# Minibinder variants against a bacterial HTH arsR-type domain-containing protein

Target sequence: MTDKPLSADELVEALKALANPVRMQIVEWLRDQEGEFAEYEPIADRTEVGVCISHLKAKSGLAQSTVSSYMSTLERAGLVHSTRVGKWTHFKLDEERMKAVADAVSGR

Starting binder sequence: MSKEELAIELFLELMSLMSQFSEEHGDAAVDFFAEWLAASSEEERERLQKAFLEENPDVDPELFEKFVRLKEELREARS

Folding the sequences together gives this model.
Amino acid sequence: MTDKPLSADELVEALKALANPVRMQIVEWLRDQEGEFAEYEPIADRTEVGVCISHLKAKSGLAQSTVSSYMSTLERAGLVHSTRVGKWTHFKLDEERMKAVADAVSGR
Amino acid sequence: MSKEELAIELFLELMSLMSQFSEEHGDAAVDFFAEWLAASSEEERERLQKAFLEENPDVDPELFEKFVRLKEELREARS
């Protein structure tokens, strides 16, 4: 439970970050990363750091720069967090942030 | 399904529908839907909606009504 609500600017930024079908698809994959990424051998503990960018690229079929740009957009909005393990960046969905955005919309 | 899980699922459905509108109507639709959802009063929401629909007469009215209904369902799930 956060001790302060999202600002209007934070809410708008999060909503815009989700307003892309492919970014939404990535978010939905990250909500079930065990199931969605079962075919990819994890490089690090996904419960700690999330999914490796190479697996996001492979599953999405997108160019590396496109995946990086989409993940940067989601991270800037606070919806994912990045952690570098070795040479590979991993991304984990911020479930509490997702709930906070949904709560903010529901309250309006 | 818990109230929290229902709210997240409704929210994701709402965002999925917003993404469909943005793909069909461009970045201006993204700005509208984000501002509409973030509006703090019904008066502001009605003003934004009227302006958007006047500028975008080709918006599918049944799909837009579904978007408005999903937002209300999300609000109800909160309580």
């Amino acid at each position: 439970m956060t001790d302060k609500p999202l600002s209007a600017d934070e809410l708008v930024e999060a909503l815009k970050a989700l307003a892309n079908p492919v970014r939404m698809q990535i978010v939905e994959w990250l909500r079930d990363q065990e199931g969605e990424f079962a075919e990819y051998e994890p490089i690090a503990d996904r419960t700690e750091v999330g999914v490796c960018i190479s697996h996001l690229k492979a599953k999405s079929g997108l160019a590396q720069s496109t995946v990086s740009s989409y993940m940067s957009t989601l991270e800037r909005a606070g919806l994912v967090h990045s952690t570098r393990v070795g040479k590979w960046t991993h991304f984990k969905l911020d479930e509490e942030r997702m709930k906070a955005v949904a709560d903010a919309v529901s309250g309006r | 399904m818990s109230k929290e899980e229902l709210a997240i699922e409704l929210f994701l459905e709402l965002m999925s529908l917003m993404s469909q509108f943005s793909e069909e109507h461009g970045d201006a639709a993204v700005d509208f839907f984000a501002e509409w959802l973030a509006a703090s009063s019904e008066e502001e929401r009605e003003r934004l909606q009227k302006a958007f629909l006047e500028e975008n007469p080709d918006v599918d009215p049944e799909l837009f009504e579904k978007f408005v209904r999903l937002k209300e369902e999300l609000r109800e799930a909160r309580s």

All complexes were modelled, and the binding outcomes drawn from them are predictions, not measurements.

## The helical core and its charged rim

The binder variant carrying Glu23Met, Ala34Lys and Leu37Ser was predicted to bind far less avidly than the starting sequence. On helix 2, Leu37 had rested against target Leu15, whereas serine hydrogen-bonded to the backbone of target Val105. Position 34 shifted from target Lys16 to Val12, and binder Asp31 lost its salt bridge to that lysine. On helix 1, Met23 made fuller contact with target Pro21. Lost hydrophobic bulk and a new positive charge near target Lys16 may both have contributed.

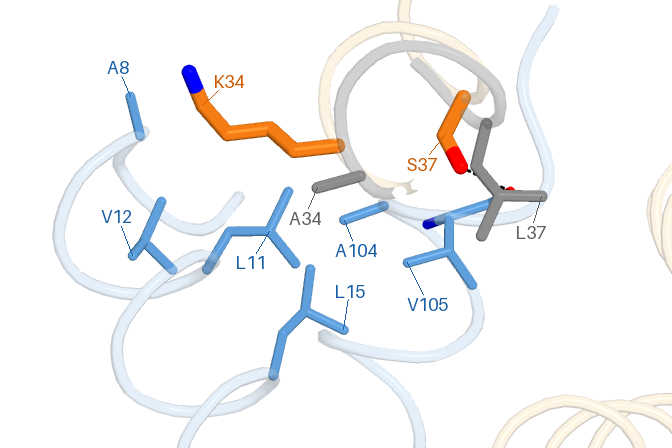
Leu37Ser and Ala34Lys near target Val12, Leu15 and Val105, with the old binder laid onto the new pose (old side chains gray, new ones orange, target residues blue). Here and below, any dashes link polar atoms that lie close in one sampled model; the text goes by what most predictions agree on, which may be fewer bonds.

With Phe11Tyr on helix 1, predicted binding was greatly diminished. Phenylalanine had sat among target Leu18, Val101, Ala102 and Val105, and tyrosine kept these neighbours while also reaching target Leu15. The likely cost was placing a hydroxyl among nonpolar side chains that could not hydrogen-bond to it.

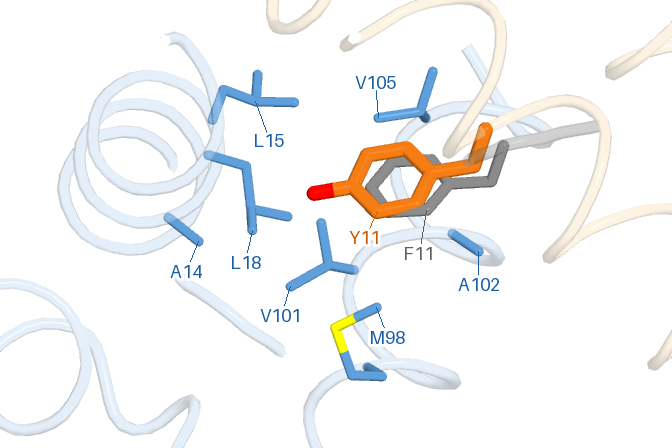
Phe11Tyr among target Leu15, Leu18, Val101, Ala102 and Val105.

After Glu9Asp, Glu42Trp and Arg45Ile, the modelled interface was much less stable. Asp9 on helix 1 preserved the salt bridge to target Arg31. On helix 3, Glu42 had grazed target Arg108 and Arg45 had hydrogen-bonded to its backbone, but neither replacement held a lasting contact. Releasing the target's C-terminus there may have outweighed a new salt bridge between binder Arg78 and target Asp103.

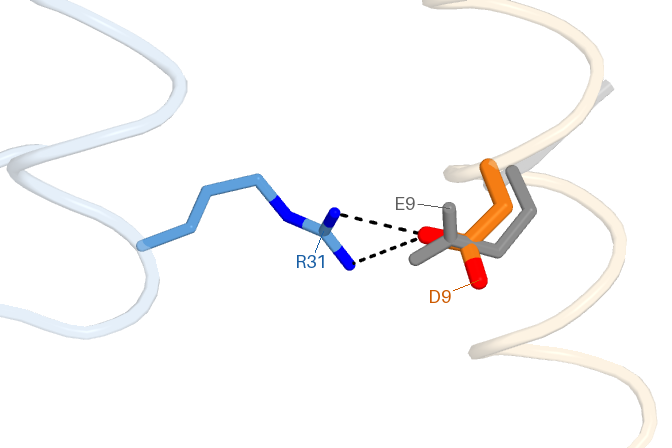
Glu9Asp beside target Arg31.

## The surface around target Leu15 and Ala19

The binder bearing Ala34Val was predicted to engage the target more tightly than the parent sequence did. On helix 2, alanine had contacted only target Lys16, while valine reached Val12 and Leu15 as well. The branched side chain apparently covered enough hydrophobic surface to offset the loss of the salt bridge from binder Asp31 to target Lys16. The substitution was carried forward.

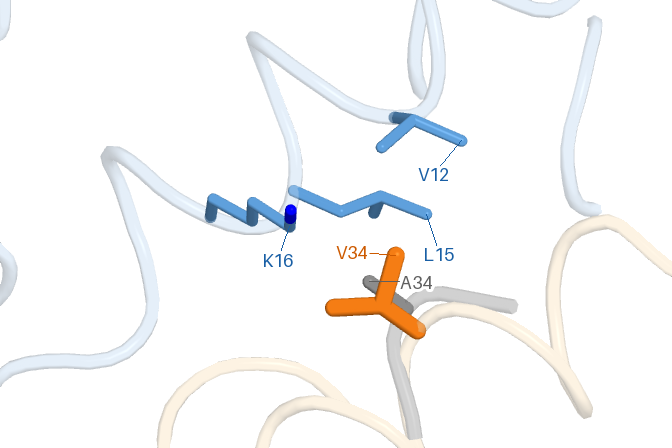
Ala34Val beside target Val12, Leu15 and Lys16.

Once Met18Leu was introduced on helix 1, the computed interaction weakened sharply. Both residues lay against target Ala19. Binder Ser19 and Val30 lost their packing against that alanine, although Ser19 gained hydrogen bonds to the backbone of target Leu18 and Asn20. Branched leucine may have fitted less easily than flexible methionine, but these shifts did not explain so large a drop.

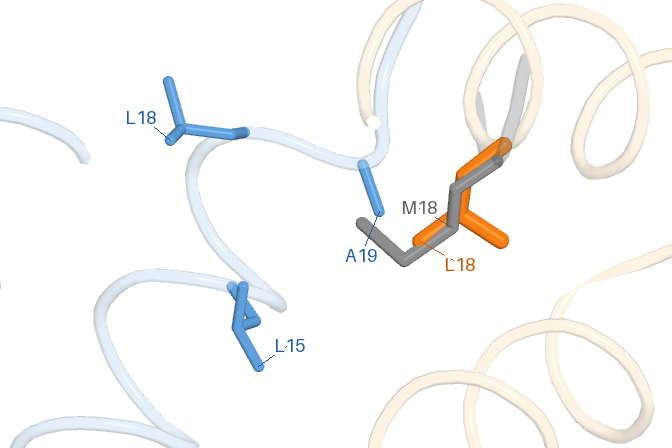
Met18Leu beside target Leu15, Leu18 and Ala19.

The predicted affinity of the variant with Met18Glu, Val34Lys and Ala39Tyr came out far behind that of the parent sequence. Previously, Met18 had contacted target Ala19, Val34 had covered target Val12, Leu15 and Lys16, and the loop residue Ala39 had brushed target Arg108. The variant could not be placed reliably on the target, so its contacts were unknown. Putting charges on a largely nonpolar face was a plausible cause.

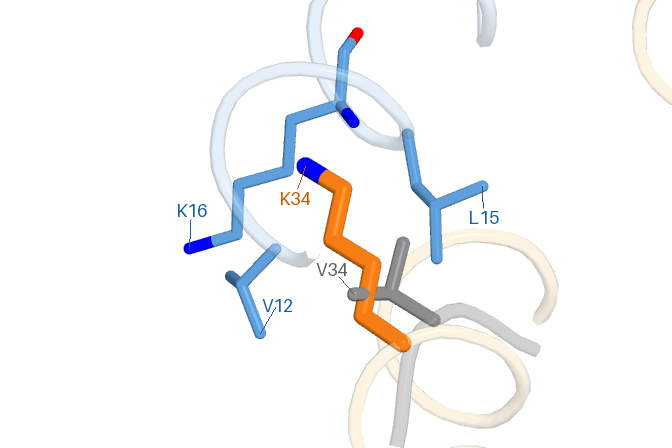
Val34Lys near target Val12, Leu15 and Lys16, with the variant laid onto the earlier design's pose.

The variant combining Phe11Met, Leu14Trp and Leu37Met was expected to bind far less avidly than the parent sequence. Phe11 had occupied the hydrophobic patch around target Leu18 and Val101, Leu14 had skimmed target Val105, and Leu37 had met target Leu15. No dependable binding arrangement emerged. Removing the aromatic ring while adding a bulky tryptophan one turn along helix 1 may have spoiled the fit, though the effects could not be separated.

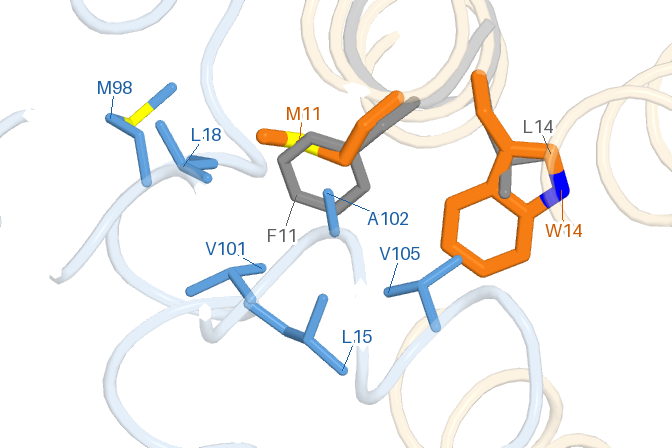
Phe11Met and Leu14Trp with target Leu15, Leu18, Val101 and Val105.

## Target Glu28 and the hydrophobic face

Ser16Arg on helix 1 enhanced predicted binding. Serine had made only glancing contact with target Met24, whereas arginine lay against target Glu28 and formed a salt bridge with it. Its length and positive charge probably recruited an acidic partner that serine could not reach. Arg16 joined Val34 in the parent sequence.

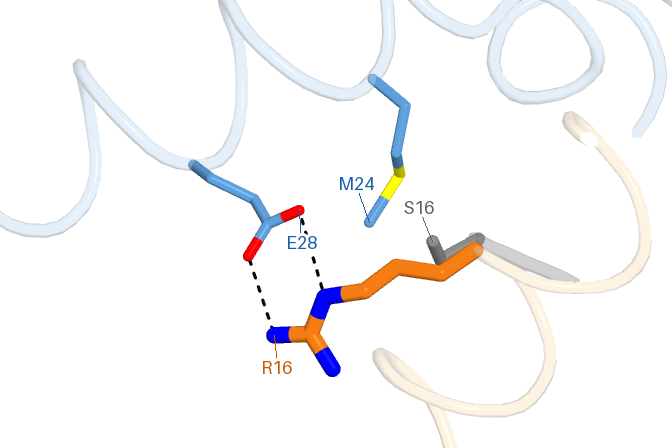
Ser16Arg beside target Met24 and Glu28.

The interface after Leu14Ile, Val34Glu and Lys71Met was predicted to be far less stable. Glu34 retained target Val12 but lost Leu15 and Lys16, and Ile14 made no persistent contact. On helix 4, Met71 gave up the lysine's hydrogen bonds to the backbone of target Val105 and Arg108. A carboxylate facing hydrophobic surface and a missing hydrogen-bond donor were both plausible liabilities.

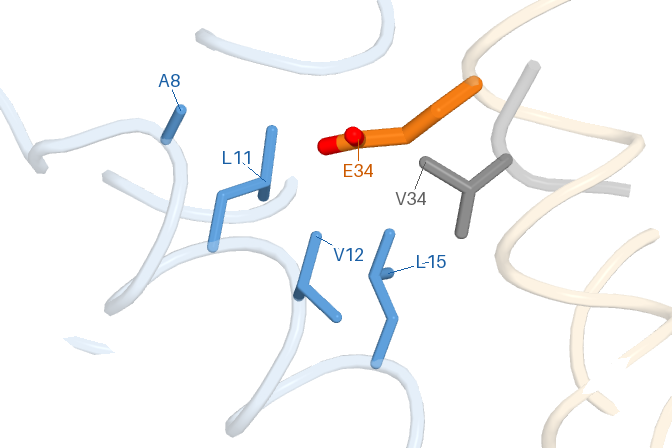
Val34Glu near target Ala8, Leu11, Val12 and Leu15, with the old binder laid onto the new pose.

The binder bearing Met15Gln, Arg16Ser and Val34Ala was modelled as engaging the target much less tightly than the parent sequence did. The two reversions removed the salt bridge to target Glu28 and the valine's contacts with target Val12 and Leu15. Gln15 on helix 1 still met target Leu18 and Met24, but exchanged packing against target Leu15 for a hydrogen bond to its backbone. Because two earlier gains were undone at once, glutamine's own effect remained unclear.

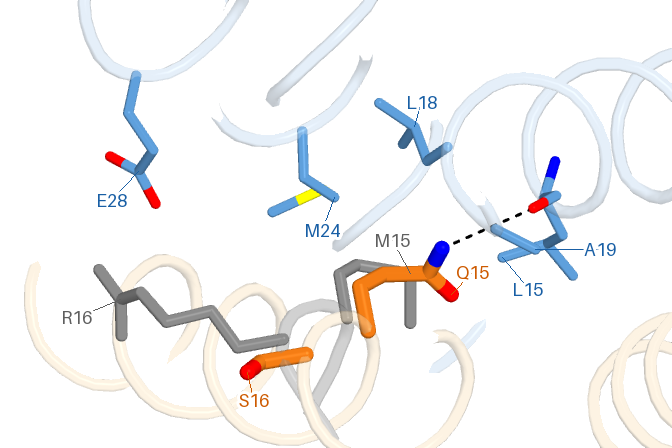
Met15Gln and Arg16Ser with target Leu15, Leu18, Met24 and Glu28.

## The target's C-terminal helix

Once Lys71Tyr was introduced on helix 4, the predicted interaction weakened. Tyrosine still leaned on target Val105 and hydrogen-bonded to the backbone of target Arg108, but the bond to the Val105 backbone disappeared. Lysine's flexible chain and ammonium group seemed better suited to the carbonyls exposed at the end of a helix.

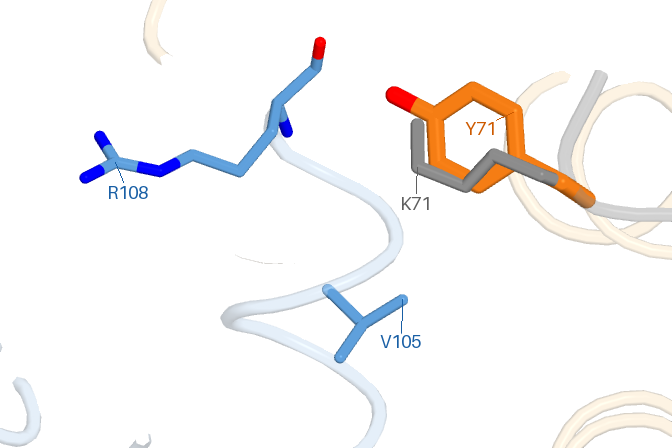
Lys71Tyr beside target Val105 and Arg108.

Set against the parent sequence, the Leu74Met variant came out behind in computed affinity. Methionine kept this helix 4 position's contacts with target Val105 and Ser106 and added Ala102, while binder Ser19 lost its packing against target Asn20. The contacts offered no clear explanation, although methionine's flexibility generally makes it costlier to hold in place.

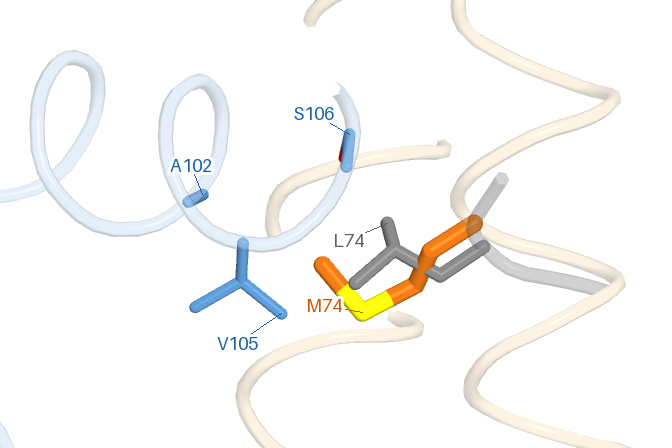
Leu74Met beside target Ala102, Val105 and Ser106.

The variant with Ile8Val, Glu9Met and Leu74Ile was predicted to bind far less avidly than the parent sequence. Met9 could not maintain the salt bridge to target Arg31. Position 8, previously only in light contact, settled against target Lys99, which lost its salt bridge to binder Glu4. Ile74 kept leucine's partners. The lost charge pairs were a plausible cause, but no substitution was tested alone.

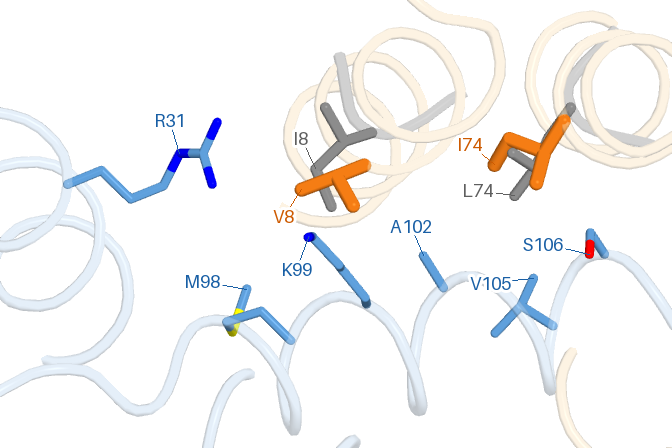
Leu74Ile and Ile8Val with target Arg31, Lys99, Val105 and Ser106.

## Binder helix 1 and the interface edges

With Ala7Ile, Ser22Ala and Ala39Ser, predicted binding was enhanced. Ile7 reached target Ala102, where alanine had made no stable contact. Ala22 replaced a hydrogen bond to the backbone of target Ala19 with packing against that residue, and loop position 39 still only grazed target Arg108. Extra nonpolar contact near both ends of helix 1 may have helped, though the gain could only be assigned to the set. All three substitutions entered the parent sequence.

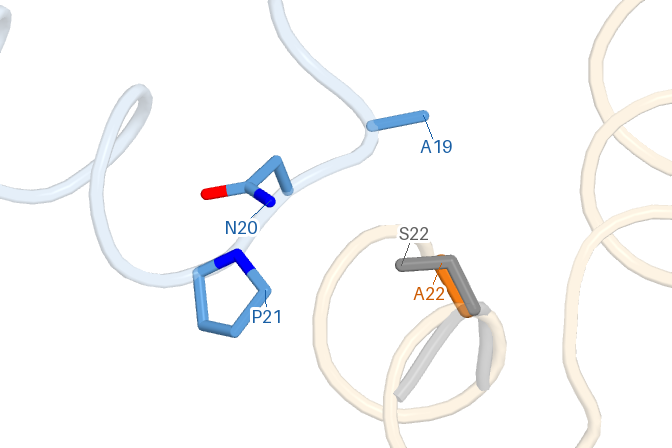
Ser22Ala beside target Ala19, Asn20 and Pro21.

After Arg16Phe, Lys71Glu and Arg75His, the modelled interface was less stable. Phe16 lost the salt bridge to target Glu28 and scarcely reached target Met24. Glu71 traded its hold on target Val105 for a salt bridge to target Arg108, whose backbone lost its bond to binder Arg45. His75 hydrogen-bonded to the backbone of target Ser106. The new polar contacts apparently did not repay those lost.

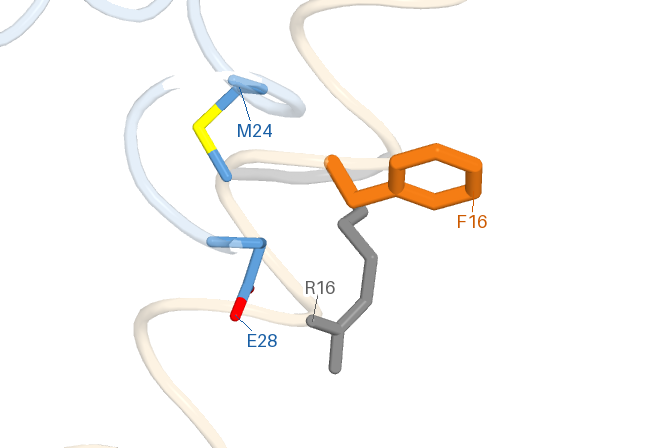
Arg16Phe beside target Met24 and Glu28.

The binder bearing Leu12Phe was expected to engage the target about as tightly as the parent sequence did. The ring kept leucine's contacts with target Met24 and Arg31 and added Val27 and Met98. However, binder Arg16 now lay near the like-charged target Arg31, and binder Phe11 lost contact with target Leu15, which may have cancelled any benefit. Leu12 was retained.

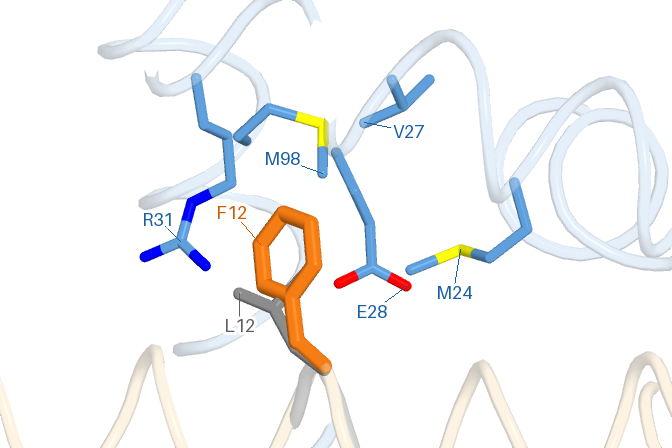
Leu12Phe among target Met24, Val27, Arg31 and Met98.

## The whole interface

The best design carried Ala7Ile, Ser16Arg, Ser22Ala, Ala34Val and Ala39Ser. Its interface was modelled with confidence, and it was predicted to bind far better than the starting sequence.

Final binder sequence: MSKEELIIELFLELMRLMSQFAEEHGDAAVDFFVEWLASSSEEERERLQKAFLEENPDVDPELFEKFVRLKEELREARS

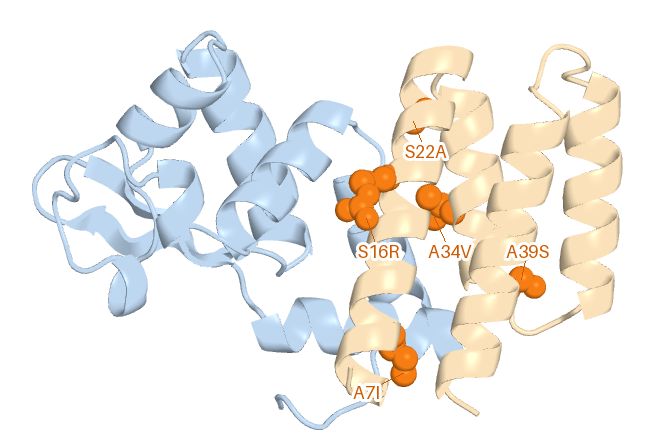
The final complex, with the target pale blue, the binder pale orange and side chains that differ from the start as orange spheres.

The predictions favored a nonpolar binder face over target Val12, Leu15, Leu18, Ala19 and Met24 and the C-terminal helix. On the binder, this meant phenylalanine at 11, methionine at 18, valine at 34 and leucine at 74, each supported by a single substitution. Position 12 accepted leucine or phenylalanine. Binder Ile7, Met15, Ala22 and Leu37 extended this face, but were only changed in combinations.

At the rim, the models favored binder arginine at 16 for target Glu28 and lysine at 71 for the target's C-terminal backbone. Less direct evidence supported an acidic residue at 9 for target Arg31 and arginine at 45 for the backbone of target Arg108. The predictions argued against a hydroxyl on the ring at 11 and, from combined substitutions, against charges at 18 or 34. Reaching more target residues was not sufficient, since binder Tyr11, Met74 and Phe12 all did so without improving predicted binding.